# A nanobody against an NADPH-dependent FMN reductase-like protein

The target is a bacterial protein containing an NADPH-dependent FMN reductase-like domain. The site is an exposed strand flanked by a partly hydrophobic helix face and a charged helical patch.

Target sequence: MQKIEILIGSPRKRGNTFSLAEMLIQNLDKEKTISDTTYLYDFEIKPCNDCRACKKGKMECVIDDDMKEICQRLENSDIIIIGTPIYWFGPSAKTKLMLDRFRPYFANKKLAGKMASLLLPSGTGKPDCDLTIEMFKRSFEALGIKYIGAVTAKAFDIGEAGKDKNAIASIVELSAQIN

Starting nanobody: EVQLLESGGGLVQAGDSLRLSCAASGRTPSLNWMGWFRQAPGKEREFVAAIQLDFGTTYYADSVKGRFTISRDNAKNTVYLQMNSLKPEDTAIYYCAAGTSWTYYLSSSSGWKSYWGQGTQVTVSS

Numbering is sequential along each chain and follows no antibody scheme. All structures and binding outcomes here are computed predictions, and none has been measured.

## Trial 1: P29F/D54S/S101T

Predicted affinity rises, and the edits are kept. In CDR1, Phe29 packs against target Asp42 and Phe43, where proline made no steady contact. In CDR2, Ser54 retains aspartate's hydrogen bond to target Tyr39, while CDR3's Thr101 loses serine's bond to target Asp36. The pose also shifts, giving binder Arg27 salt bridges to target Asp66 and Glu69, so the credit cannot be assigned.

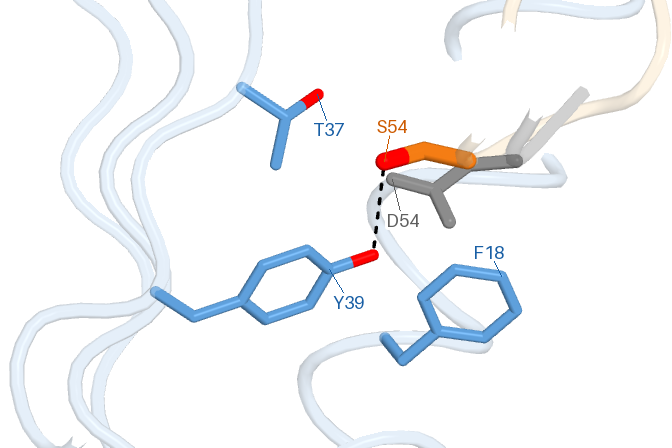
D54S near target Phe18, Thr37 and Tyr39, with the old side chain gray, the new orange and target residues blue. Each close-up shows one of several predicted models, with close polar atoms joined by dashes; a bond that most other predictions lack is treated as absent in the text.

## Trial 2: S54A/Y105L/S109R

These edits are predicted to improve binding and carry forward. Ala54 trades the hydrogen bond to target Tyr39 for packing on target Thr37. CDR3 positions 105 and 109 make no steady contact before or after, though nearby Tyr104 gains a hydrogen bond to target Asn76, suggesting an indirect effect on the loop.

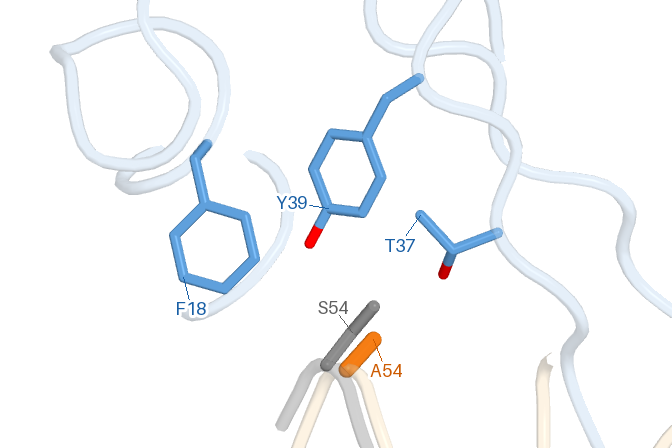
S54A near target Phe18, Thr37 and Tyr39.

## Trial 3: Q52N/S108L

The modelled interface improves, making this the best design so far. In CDR2, the shorter Asn52 still bonds to the backbone of target Ser35, while CDR3 position 108 remains out of contact. Binder Trp33 now packs on target Ile34 and bonds to Asp36, perhaps because the smaller amide lets the strand sit closer.

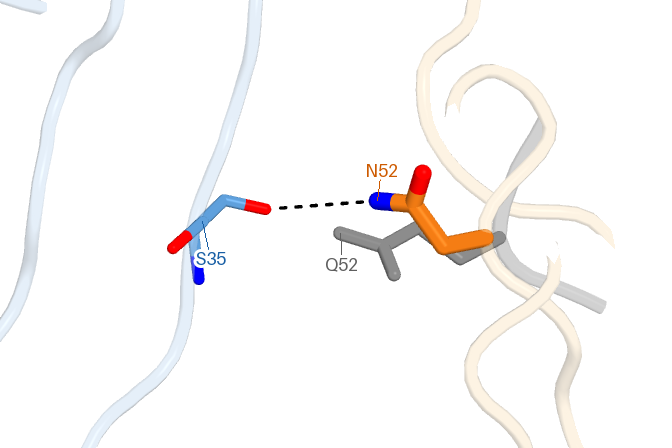
Q52N beside target Ser35.

## Trial 4: N32D/A54I/T57W/T100D

This variant falls far behind in the prediction and is dropped. It has no reliable pose to inspect. Binder Asn32 had packed against target Asp36 and bonded to the Thr37 backbone, so an aspartate there may be repelled. Added bulk at 54 and 57, or Asp100 near target Glu69, could also interfere.

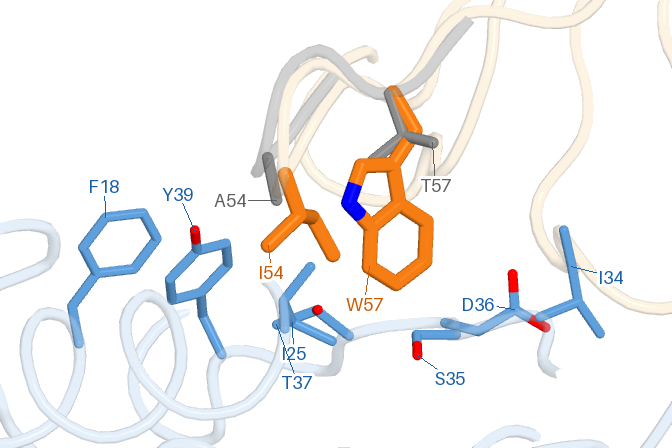
T57W and A54I laid onto the earlier pose, near target Phe18, Ile25, Ile34 and Tyr39.

## Trial 5: F29P/S30I/T101S

Predicted affinity falls sharply, and the edits are discarded. Pro29 touches target Asp42 but leaves Phe43 to the binder's new Ile30. Ser101 replaces threonine's packing on target Asp36 and Arg73 with a hydrogen bond to Asp36. Binder Trp33 loses its hold on the strand, which may contribute.

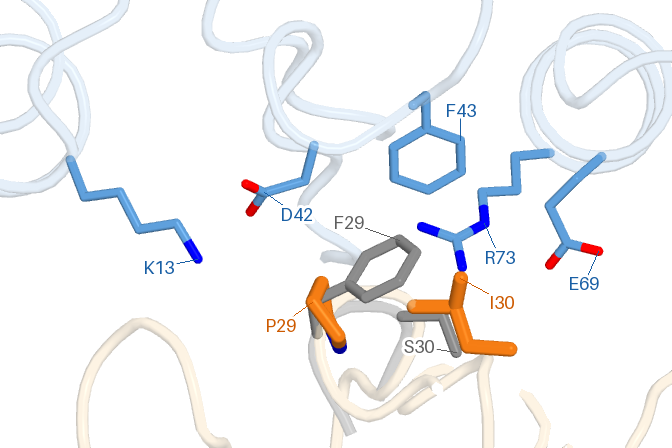
S30I and F29P near target Asp42, Phe43 and Arg73.

## Trial 6: A54S/G99A/L106I/W112K

The variant comes out ahead in the prediction and becomes the best design so far. Ser54 restores the hydrogen bond to target Tyr39, where alanine had come to make only glancing contact. The CDR3 positions have no steady contact either way. Since the reverse edit at 54 also accompanied a gain, the hydroxyl cannot take sole credit.

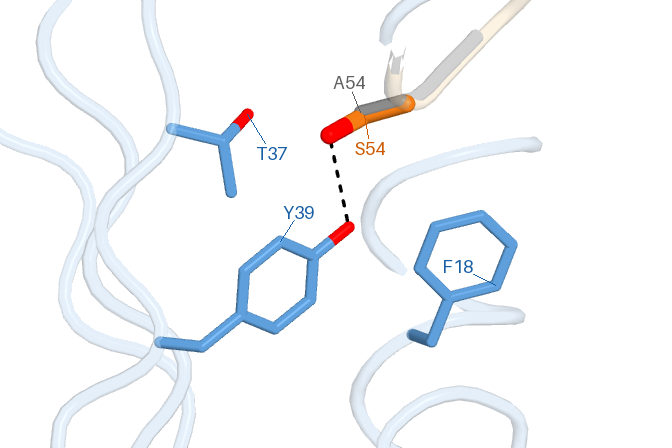
A54S near target Phe18, Thr37 and Tyr39.

## Trial 7: N32D/W33S/Y59F

The set is predicted to impair binding severely and is dropped. No dependable pose emerges. Asp32 again brings negative charge toward target Asp36, and Ser33 removes the indole that engaged target Ile34 and Asp36. In CDR2, Phe59 lacks the hydroxyl that bonded to the backbone of target Lys30 and Thr33. Any of these could be responsible.

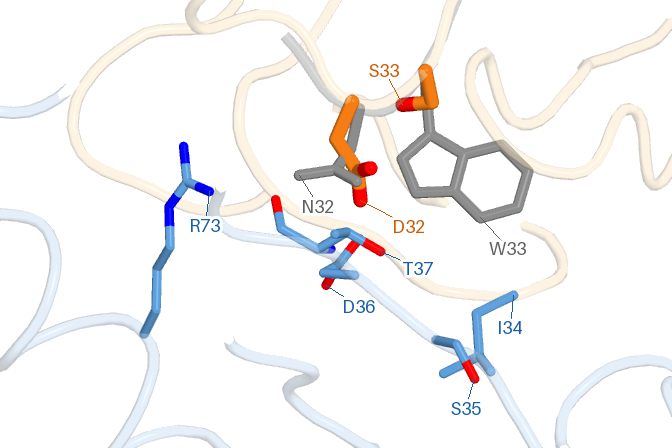
N32D and W33S laid onto the earlier pose, near target Ile34, Asp36 and Thr37.

## Trial 8: F29P/T103N/K113G

Predicted affinity is essentially unchanged, so the best design so far stands. Pro29 gives up the packing on target Asp42 and Phe43, and Gly113 forfeits lysine's salt bridge to target Glu69 and bond to Gln72. Either those contacts matter little, or new ones compensate: binder Asn103 bonds to target Lys3, and binder Ser30 meets target Phe43.

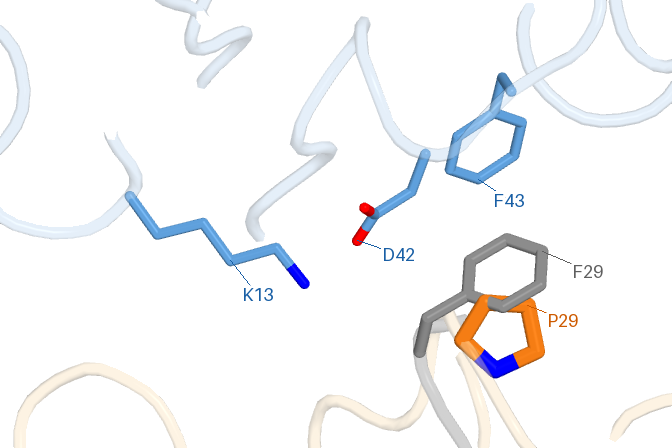
F29P near target Lys13, Asp42 and Phe43.

## Trial 9: F29P/Y104R/K113G

The prediction comes out about level, and the edits are not adopted. Positions 29 and 113 lose the same contacts as before. Binder Arg104, replacing a scarcely engaged tyrosine, takes over target Glu69 and Gln72, although repulsion from target Arg73 may limit the benefit.

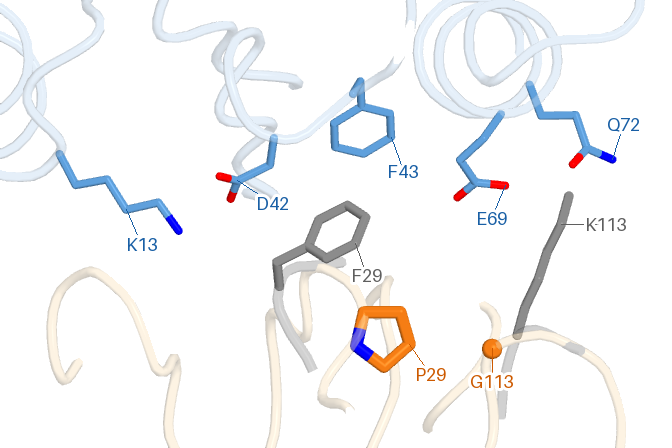
F29P and K113G near target Asp42, Phe43, Glu69 and Gln72.

## Trial 10: S54A/F55W/Y59I

The modelled interface deteriorates greatly, and the edits are set aside. CDR2's Phe55 had nestled among target Ile6, Phe18, Ala21, Glu22 and Ile25. Tryptophan reaches only target Phe18 and Thr37 in a shifted pose, suggesting it is too large. Ile59 loses tyrosine's hydrogen bonds and packing, and Ala54 loses target Tyr39.

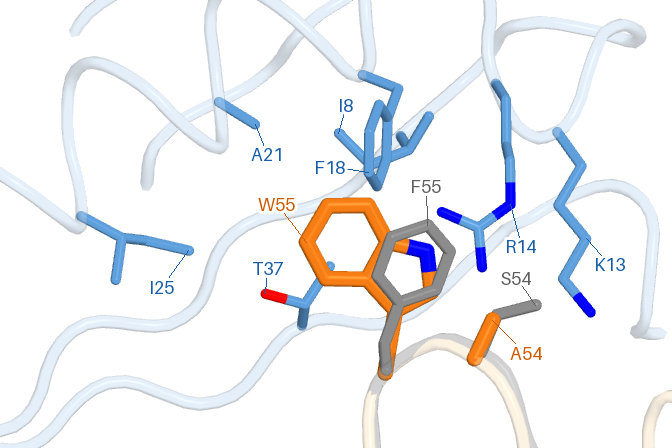
F55W and S54A, with the old binder laid onto the new pose, near target Phe18, Ala21, Ile25 and Thr37.

## Trial 11: N52R/Y59F/Y104F

Predicted binding is much weaker, and the variant is dropped. Its pose is too uncertain to read. Arginine may not fit where binder Asn52 met the backbone of target Ser35, and Phe59 again lacks the hydroxyl. Binder Tyr104 only brushed target Gln72, making it a less likely cause.

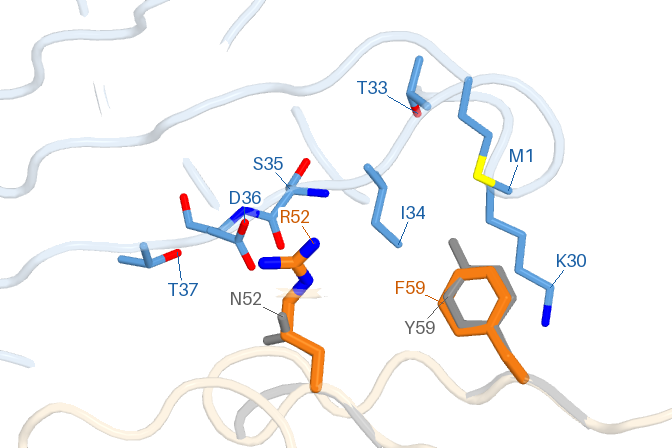
Y59F and N52R laid onto the earlier pose, near target Lys30, Thr33, Ile34 and Ser35.

## Trial 12: W102F/K113S

This pair comes out behind in the prediction and is not kept. In CDR3, Phe102 preserves tryptophan's packing on target Ile34 and backbone bond to Asp36, while Ser113 loses target Glu69 and Gln72. Removing Lys113 was tolerated earlier alongside new contacts, so either uncompensated loss or the smaller ring could explain the decline.

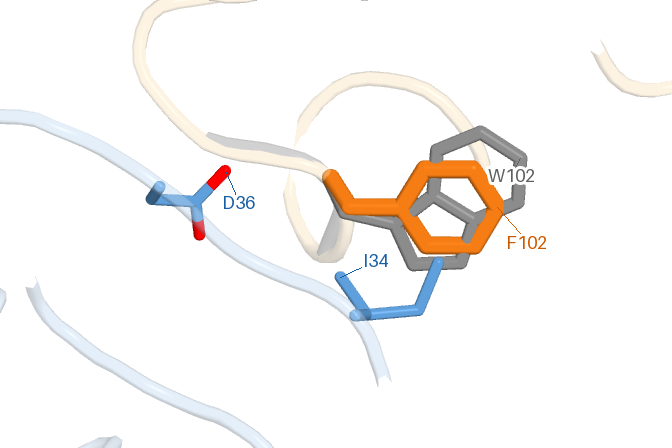
W102F beside target Ile34 and Asp36.

## Trial 13: F29L/S30T/T57D/W102T

Predicted affinity drops steeply, and these edits are abandoned. No convincing pose forms. Thr102 removes the aromatic cover over target Ile34, a plausible cost. However, the other edits alter residues that touched target Phe43, Arg73 and Lys30, leaving the cause unresolved.

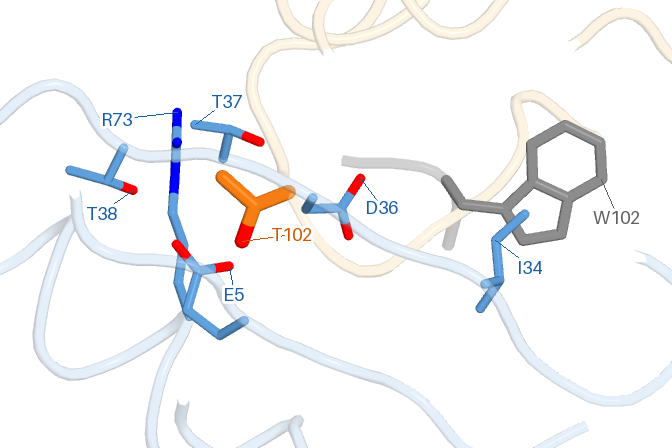
W102T laid onto the earlier pose, near target Ile34, Asp36 and Arg73.

## Trial 14: F29W/N32H/F55Y/T58W

The combination is predicted to impair binding heavily and is discarded. Tyr55 bonds to target Thr37 but loses Ile6 and Ala21, as if its hydroxyl keeps it out of the hydrophobic recess. His32 leaves target Asp36 and Thr37 for Tyr39. Trp58 swaps a backbone bond to target Lys30 for packing, and Trp29 merely grazes target Asp42.

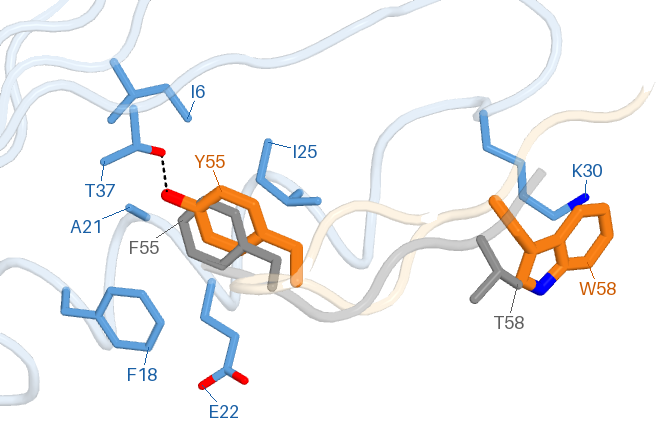
F55Y and T58W near target Ile6, Phe18, Ala21, Ile25 and Lys30.

## Trial 15: S54M/Y59V

The modelled interface deteriorates markedly, and the pair is dropped. Met54 packs on target Tyr39 instead of bonding to it. Val59 only skims target Ile34, losing tyrosine's backbone bonds, and neighbouring Thr58 releases target Lys30. This end of CDR2 probably depends on tyrosine's reach.

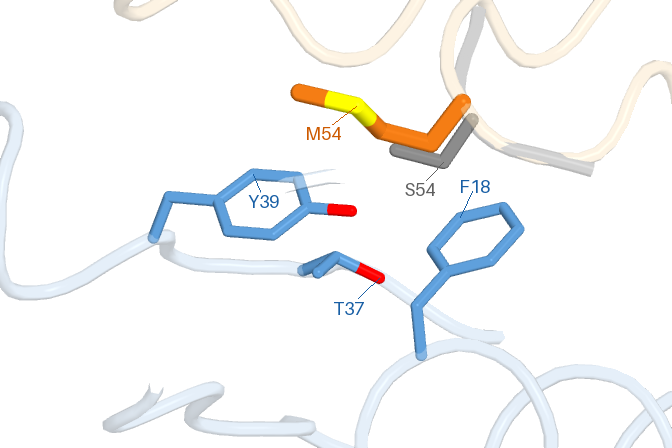
S54M near target Phe18, Thr37 and Tyr39.

## The resulting design

The overall best comes from trial 6 and carries P29F/Q52N/D54S/G99A/S101T/Y105L/L106I/S108L/S109R/W112K. It is predicted to bind far better than the start, with a confidently modelled interface.

Final nanobody: EVQLLESGGGLVQAGDSLRLSCAASGRTFSLNWMGWFRQAPGKEREFVAAINLSFGTTYYADSVKGRFTISRDNAKNTVYLQMNSLKPEDTAIYYCAAATTWTYLISLRSGKKSYWGQGTQVTVSS

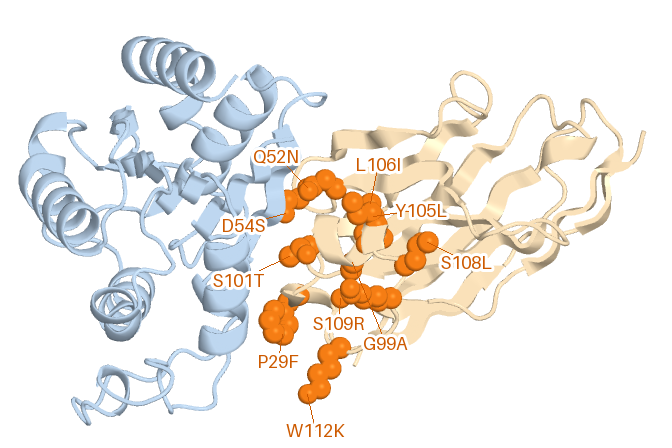
The final complex, with the target pale blue, the binder pale orange and side chains that differ from the start as orange spheres.

## What this target wants

The predictions favor a close fit along the target's Thr33–Thr37 strand. Binder Asn32 and Asn52 supply compact, neutral amides for its backbone, while Trp33 and Trp102 cover target Ile34 and bond to Asp36. Binder Tyr59 provides both a ring and a hydroxyl, and every variant replacing it fares far worse in the prediction. The hydrophobic helix face suits phenylalanine at binder position 55, with a small serine or alanine at 54.

Binder Phe29 and Lys113 appear more negotiable when other contacts replace theirs. The predictions discourage negative charge at binder position 32, bulk at 52 or 54, a larger or more polar ring at 55, and shrinking either tryptophan. Because edits always came in groups, these individual preferences remain inferences.